User: The target is a RimJ/RimL family protein N-acetyltransferase from Actinomycetes, and the binder is an 80-residue minibinder.

Target: MVRVTTLVTTDRLVVRDWEPEDAAAALAVYGDARVARWLAPAAEPVPDAGAMRALLERWRAEQAREGGDLDRFVGRWALARREDGAVVGSLVLRTMPPHDEDLEIAWQVAPEHWGEGYATEGTAALARWAFAHSAAELFAVIRPGNEVSEHIARRLGMEWVGETEKYYDLALRVYRLRPSDLLADATADATAGRARPQRS

Starting design: METFDEFLDALEERFEELEREGRLSPRQREYLEELRRLRGTPEGEEAFRAFLASKWFEYYEGDSPAILMFFFVRFLERRR

Modelled complex:
Amino acid sequence: MVRVTTLVTTDRLVVRDWEPEDAAAALAVYGDARVARWLAPAAEPVPDAGAMRALLERWRAEQAREGGDLDRFVGRWALARREDGAVVGSLVLRTMPPHDEDLEIAWQVAPEHWGEGYATEGTAALARWAFAHSAAELFAVIRPGNEVSEHIARRLGMEWVGETEKYYDLALRVYRLRPSDLLADATADATAGRARPQRS
Amino acid sequence: METFDEFLDALEERFEELEREGRLSPRQREYLEELRRLRGTPEGEEAFRAFLASKWFEYYEGDSPAILMFFFVRFLERRR
Repeated sequence: MVRVTTLVTTDRLVVRDWEPEDAAAALAVYGDARVARWLAPAAEPVPDAGAMRALLERWRAEQAREGGDLDRFVGRWALARREDGAVVGSLVLRTMPPHDEDLEIAWQVAPEHWGEGYATEGTAALARWAFAHSAAELFAVIRPGNEVSEHIARRLGMEWVGETEKYYDLALRVYRLRPSDLLADATADATAGRARPQRS
Repeated sequence: METFDEFLDALEERFEELEREGRLSPRQREYLEELRRLRGTPEGEEAFRAFLASKWFEYYEGDSPAILMFFFVRFLERRR
């Protein structure tokens, strides 16, 4: 049995490494145009389970090979319910252009799971994990008109800082989160047993 | 723009637009007030000149005054 590595948990959720066997659940997120239309960088909906499995395998291999300063934070995780293991979404940390000196946090939830507060709960836990491991601040970049994601950013305590067309060749609204900004109702319980940004 | 005064003038104009659109946040007002207090001071002019030489201004040059304001305030925070 392949052991799944858990990054953090919350009252209802587990943030864990993706597995190739998650392809069907991941496709409910990335194969749905209602999610894909808002992605930055732009991406088409993933067409099928085979393509999704190939992406999951690539992401897993990329995480396994990290070694740089901010690279210790970089990753893509499944967002799953603790109670039944159902994957409800996806969380991302990655470096931002132009200098890869800033961290971007992103969230996607399968449309059938919208409205349950999962994005806010999971993202807050990931943000707290990053801050506990010495990330100074996080950024989110959100397509204009994506009211659901902007609502989530506000619930997290992120400050709107402006719009730019300098990222990913897209017009994006930029949000910033510092440790002191993170709102209490978005807090996570504790980091589960893995010290992800450990120095090698 | 080449001077702190020119930057502030552009920023005031942009903030009038944001206010009419209902998009001006309390945090943006705080940042603008911080920069207004530096207007005409040697400290403000020196800091702005240093910001213009920074890699962050180089990347965002030509962007909206609001995003430039954020990165200038962030630059000031990091100098402390």

How does this design sit on the target?

Reply: All structures and binding outcomes here are computed predictions, not measurements. The binder lies along the target's strand and loop running from Glu159 to Tyr167. Binder helix 2 meets target Glu159 and Trp160, while helix 4 reaches the target loops carrying Pro98, His99, Lys166 and Tyr167. From helix 5, binder Ile67 and Phe70 cover a patch around target Val161, and binder Arg74 and Arg78 pair with acidic side chains.

User: What does the binder mutation F71L do? Phe71, in helix 5, only grazes target Tyr167.

Reply: The mutant scores far below the start, with no reliable binding pose. So slight a contact doesn't explain this, though the ring may support the binder's own packing. The start remains the working design.

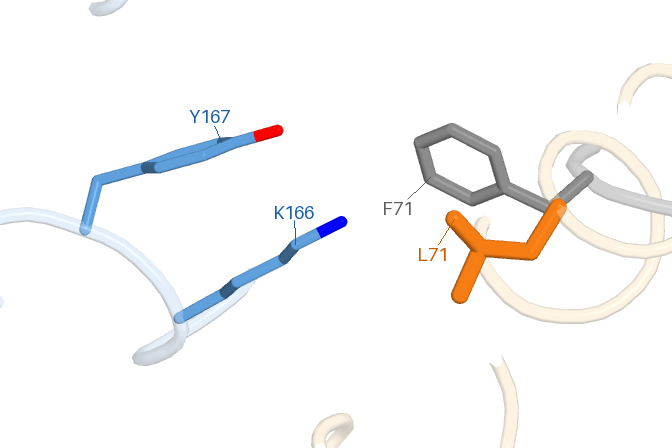
F71L near target Lys166 and Tyr167, with the old side chain gray, the new one orange and target residues blue. Only one of the repeated predictions is pictured each time, with dashes for its possible hydrogen bonds; the text follows the consensus of the predictions, so the two can differ.

User: And Q28Y? Gln28, in helix 2, rests against target Trp160.

Reply: It underperforms in silico, and its placement on the target is uncertain. A bulky ring may fit poorly beside the tryptophan.

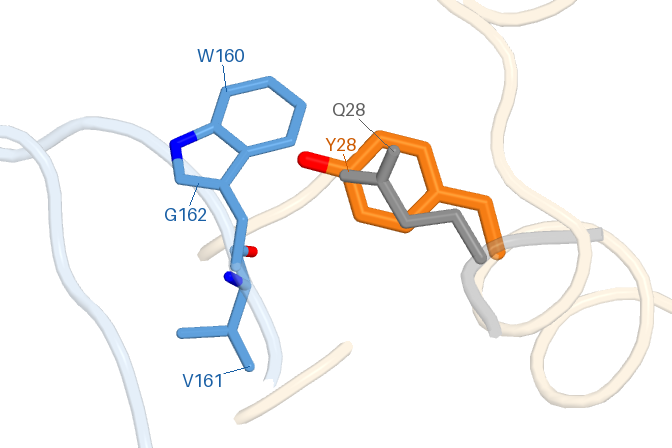
Q28Y beside target Trp160, Val161 and Gly162.

User: Binder Tyr59, in helix 4, lies against target Pro98 and Lys166, with hydrogen bonds to the latter. What about Y59Q?

Reply: That is predicted to be severely damaging. No convincing complex forms, perhaps because glutamine lacks the broad, flat face that fits between these two loops.

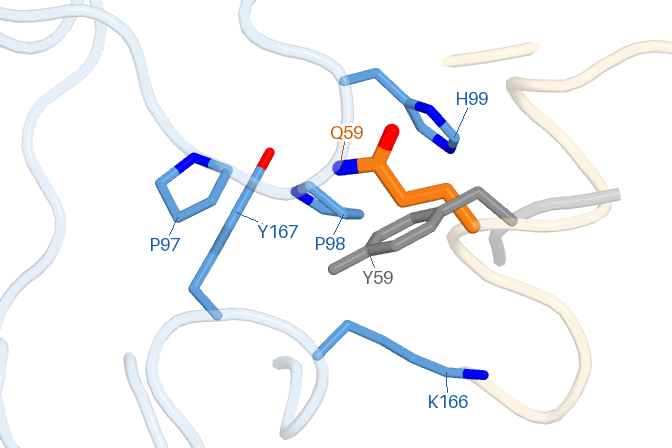
Y59Q among target Pro98, Lys166 and Tyr167.

User: Its neighbour Tyr60 touches target Lys166 and Tyr167 and hydrogen-bonds to that tyrosine. How does Y60M fare?

Reply: It scores below the working design and has no dependable pose. Methionine offers hydrophobic bulk, but probably cannot replace a rigid ring with a hydrogen-bonding tip.

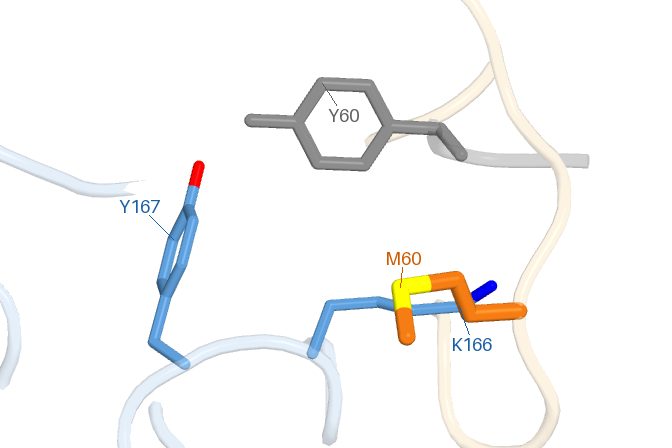
Y60M laid onto the earlier design's pose, by target Lys166 and Tyr167.

User: What about Y59F, back at the ring between target Pro98 and Lys166?

Reply: This mutant outperforms the start in silico and becomes the working design. Phe59 gives up the side-chain hydrogen bond, but keeps the packing and its own backbone bond to target Lys166, and now contacts target Tyr167. Binder Ser64 also gains a hydrogen bond to target Glu163. The ring seems to be what matters here, and the hydroxyl may not repay the cost of leaving water.

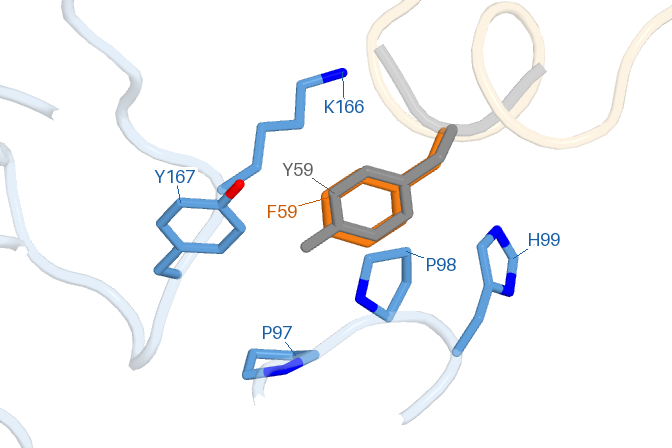
Y59F among target Pro98, Lys166 and Tyr167.

User: With Phe59 against target Pro98, Lys166 and Tyr167, what does F59V do?

Reply: It underperforms by a wide margin in silico, leaving the binding mode unresolved. Hydrophobicity alone appears insufficient: valine is probably too short to span the loops, and its branching suits helices poorly.

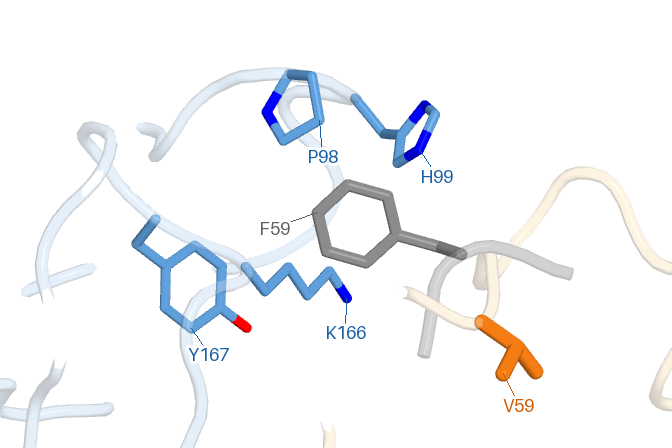
F59V near target Pro98, Lys166 and Tyr167.

User: Binder Lys55, in helix 4, leans on target His99 and forms a salt bridge with target Glu101. What happens with K55R?

Reply: The mutant scores far below the working design and cannot be placed reliably. The charge is unchanged, so the contacts offer no clear explanation.

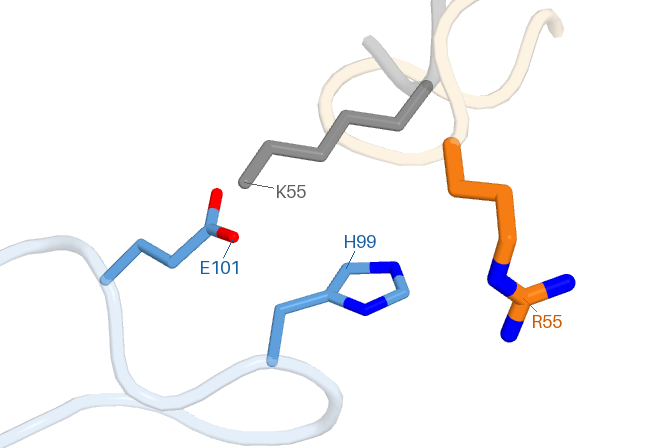
K55R beside target His99 and Glu101.

User: And E77R? In the working design, Glu77 of helix 5 just brushes target Arg176.

Reply: It is predicted to be highly damaging, and no clear pose emerges. A positive charge near target Arg176 and Arg178 would plausibly be repelled.

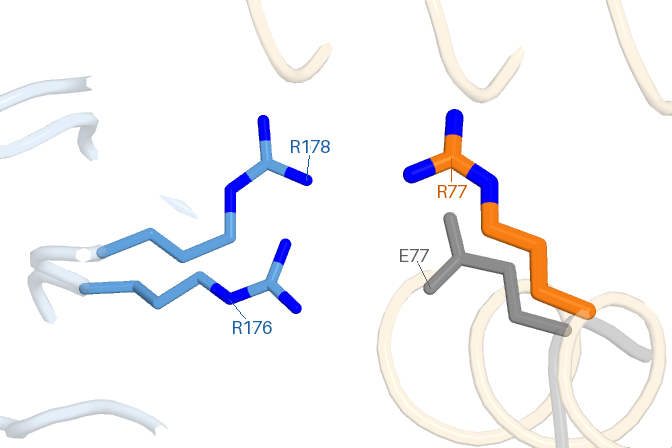
E77R laid onto the earlier design's pose, by target Arg176 and Arg178.

User: Binder Ala66, also in helix 5, lightly touches the target's Trp160, Val161 and Gly162. What about A66E?

Reply: It is predicted to be advantageous, and joins Y59F in the working design. Glu66 itself only skims the target. Binder Ile67 gains packing against target Glu163, while binder Arg14 and Ser64 lose their bonds to that residue and binder Gln28 eases off target Trp160. These shifts don't clearly account for the gain.

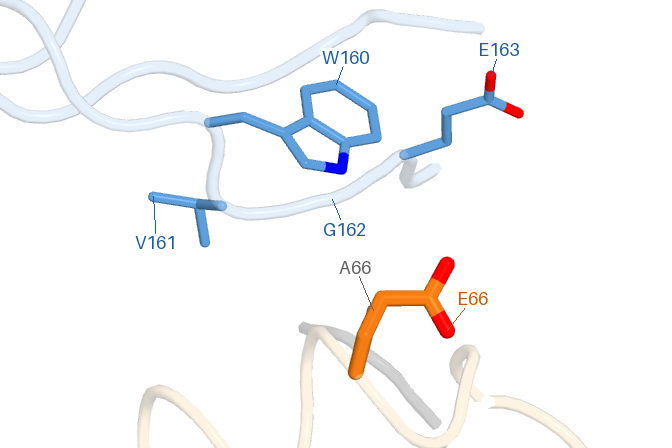
A66E along the target strand from Trp160 to Glu163.

User: Binder Tyr31, in helix 2, sits against target Glu159 and hydrogen-bonds to it and to target Arg176. How does Y31H do?

Reply: It scores above the working design and is carried forward. His31 keeps only the hydrogen bond to target Glu159. Elsewhere, binder Phe59, Phe70 and Phe71 gain packing against target Pro97, Glu159 and Phe139 respectively, while binder Trp56 leaves target His99. The smaller ring may let the other aromatic residues settle more closely.

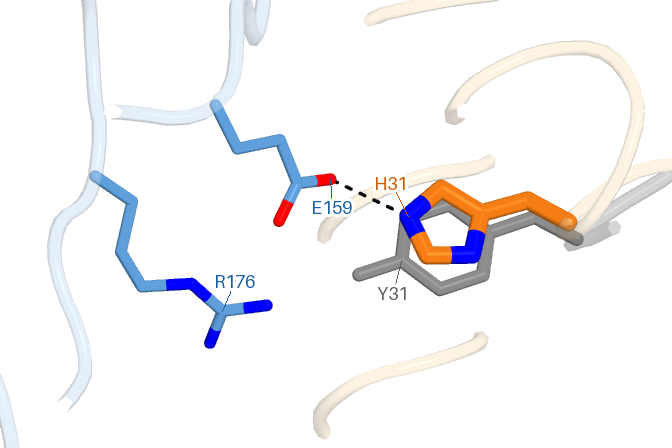
Y31H beside target Glu159 and Arg176.

User: Binder Phe70 now covers the target's Phe139, Glu159, Val161 and Arg176. What does F70Y do?

Reply: It underperforms badly in silico. Tyr70 makes new hydrogen bonds to target Glu137 and Arg176, and binder Arg14 and Arg23 pair with target Glu163. However, binder His31 and Phe59 lose their hydrogen bonds, and binder Ile67 leaves target Val161. Accommodating the hydroxyl seems to shift the binder, costing more than the new bonds return.

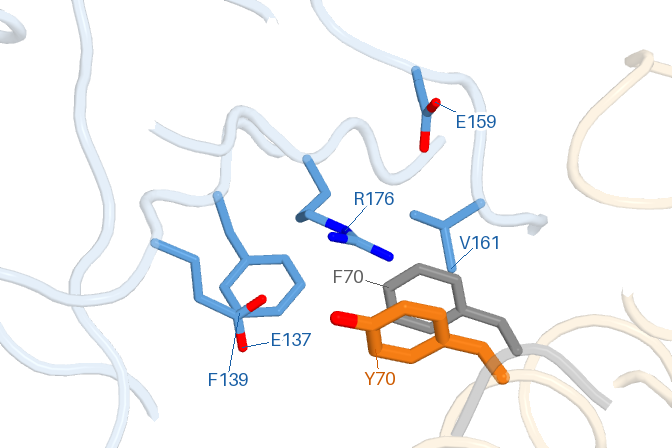
F70Y among target Glu137, Phe139, Val161 and Arg176.

User: What about K55R on the present working design, where Lys55 still meets target His99 and Glu101?

Reply: Here it is predicted to be tolerated, scoring about the same, so lysine stays. Arginine reproduces both the packing and the salt bridge. Given its poor showing before A66E and Y31H, its effect apparently depends on the surrounding sequence.

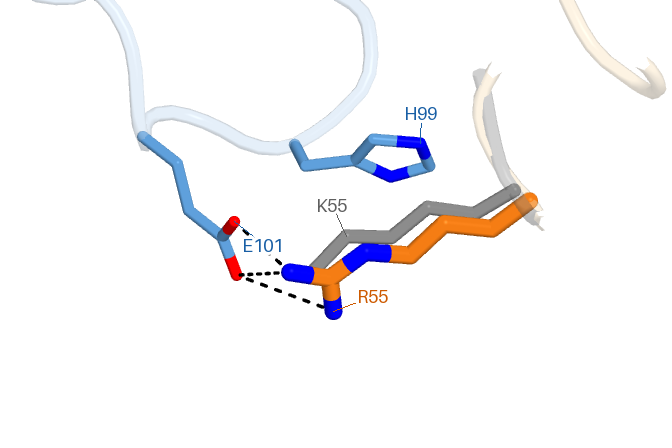
K55R next to target His99 and Glu101.

User: And Y60S? Tyr60 currently lies against target Tyr167 and hydrogen-bonds to it.

Reply: This mutant scores far below the working design, without a trustworthy pose. Serine keeps a hydroxyl but probably cannot reach. Together with Y60M, that suggests the site favors a large ring with a polar tip.

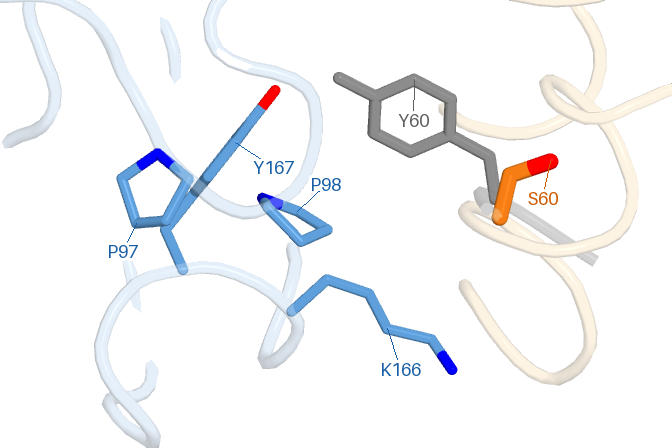
Y60S near target Pro98, Lys166 and Tyr167.

User: Binder Gln28 now makes only glancing contact with target Trp160 and Val161. How does Q28R fare?

Reply: It is predicted to be damaging. Arg28 forms a salt bridge with target Glu159 but approaches the like-charged target Arg176. Despite some new contacts elsewhere, binder His31 and Phe70 both lose their hold on that glutamate. As with tyrosine, a larger side chain here may disturb its neighbours.

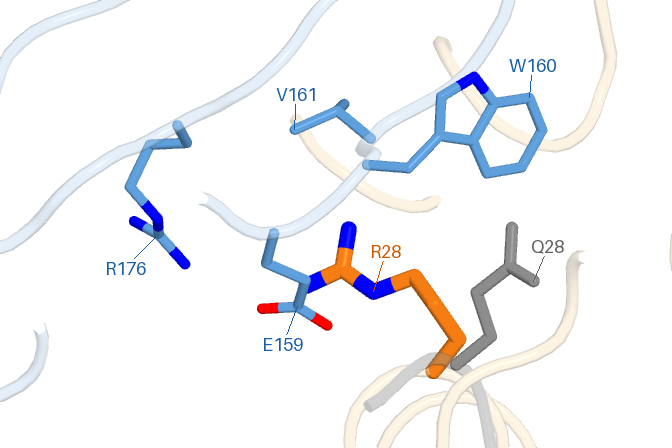
Q28R among target Glu159, Trp160 and Arg176.

User: Binder Asp63, in the loop before helix 5, hydrogen-bonds to target Thr164 and touches target Lys166. What about D63S?

Reply: It underperforms sharply in silico. Ser63 keeps the hydrogen bond but loses the lysine contact, so the negative charge may be what counts. Other contacts shift too, including binder Arg27 moving near the like-charged target Arg176.

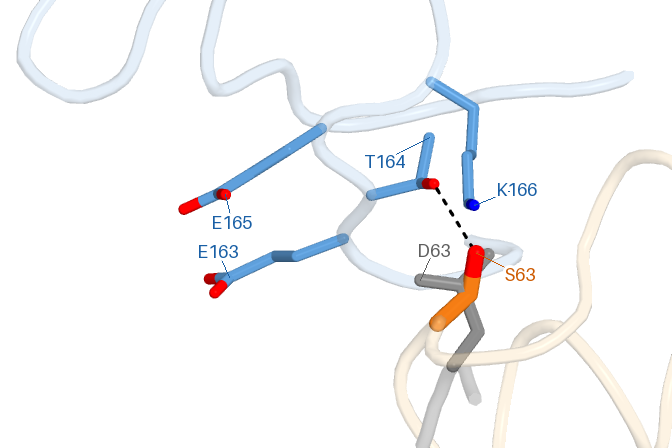
D63S beside target Thr164 and Lys166.

User: What does K55H do to the lysine that meets target His99 and Glu101?

Reply: The mutant scores below the working design. His55 touches both residues and target Pro98, but a hydrogen bond replaces the salt bridge. Histidine is mostly neutral, which probably makes it a poorer partner for glutamate.

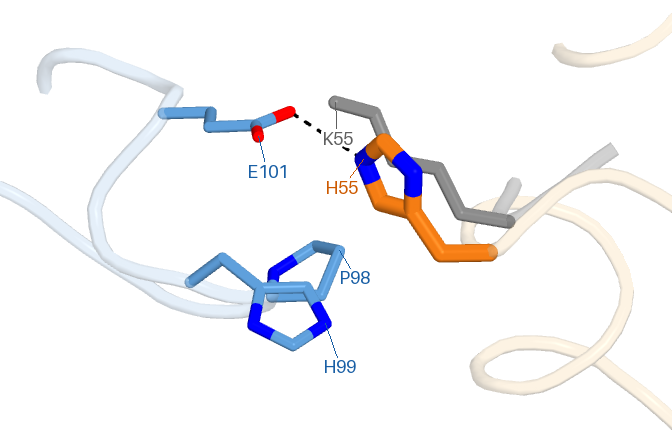
K55H among target Pro98, His99 and Glu101.

User: And E66D, where Glu66 only grazes target Val161?

Reply: It underperforms in silico. Asp66 also makes little contact, while binder Ile67 trades target Glu163 for Thr164, among other shifts. The charge is the same, so aspartate's weaker tendency to form helices may be responsible.

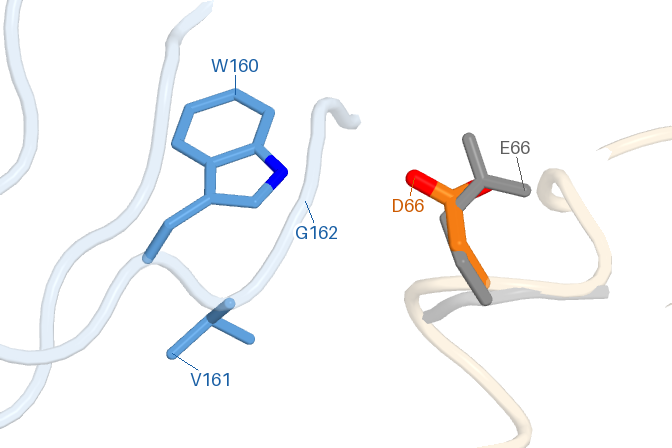
E66D beside target Trp160, Val161 and Gly162.

User: Binder Arg74, in helix 5, forms salt bridges with target Asp102 and Glu137. What about R74E?

Reply: It is predicted to be very damaging, with no well-defined complex. The reversal likely turns attraction to this acidic patch into repulsion.

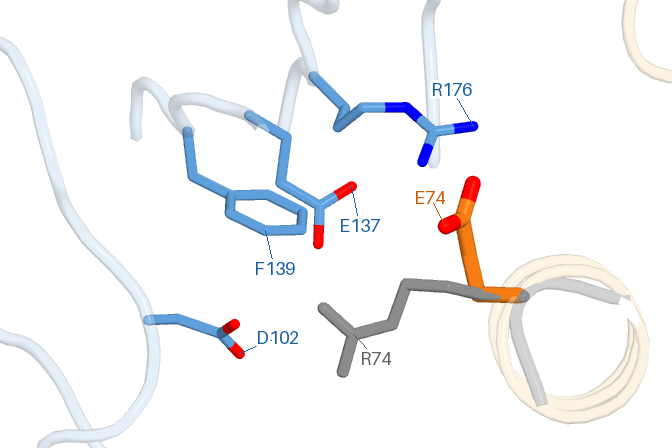
R74E laid onto the earlier design's pose, by target Asp102 and Glu137.

User: Which design comes out best overall?

Reply: The one carrying Y31H, Y59F and A66E, which scores far above the start and has a confidently predicted interface.

Final design: METFDEFLDALEERFEELEREGRLSPRQREHLEELRRLRGTPEGEEAFRAFLASKWFEFYEGDSPEILMFFFVRFLERRR

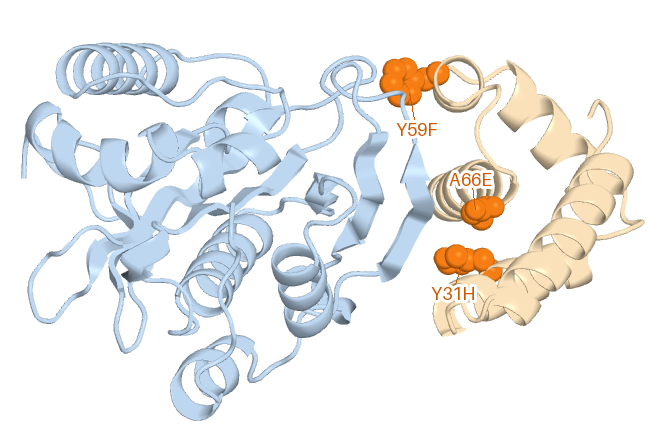
The whole final complex, with the target pale blue, the binder pale orange and side chains that differ from the start as orange spheres.

User: So what does this target want from a binder?

Reply: The predictions favor an aromatic core flanked by matched charges. On the binder, that means Phe59 between the target's Pro98 and Lys166 loops, Tyr60 against target Tyr167, and Phe70 and Phe71 by target Phe139. Binder Trp56 and Ile67 add packing, though neither is varied here.

Around that core, they favor binder Arg74 facing target Asp102 and Glu137, binder Lys55 facing target Glu101, and binder His31 bonding to target Glu159. Acidic side chains suit binder position 63, near target Lys166, and position 77, near target Arg176 and Arg178. Glutamate is preferred at binder position 66 despite its scant contact.

The predictions disfavor replacing the core rings with non-aromatic side chains, having a hydroxyl on the ring at 59 or 70, enlarging Gln28, and reversing the charge at 74 or 77. They also caution against gaining a hydrogen bond or salt bridge at the expense of the surrounding fit.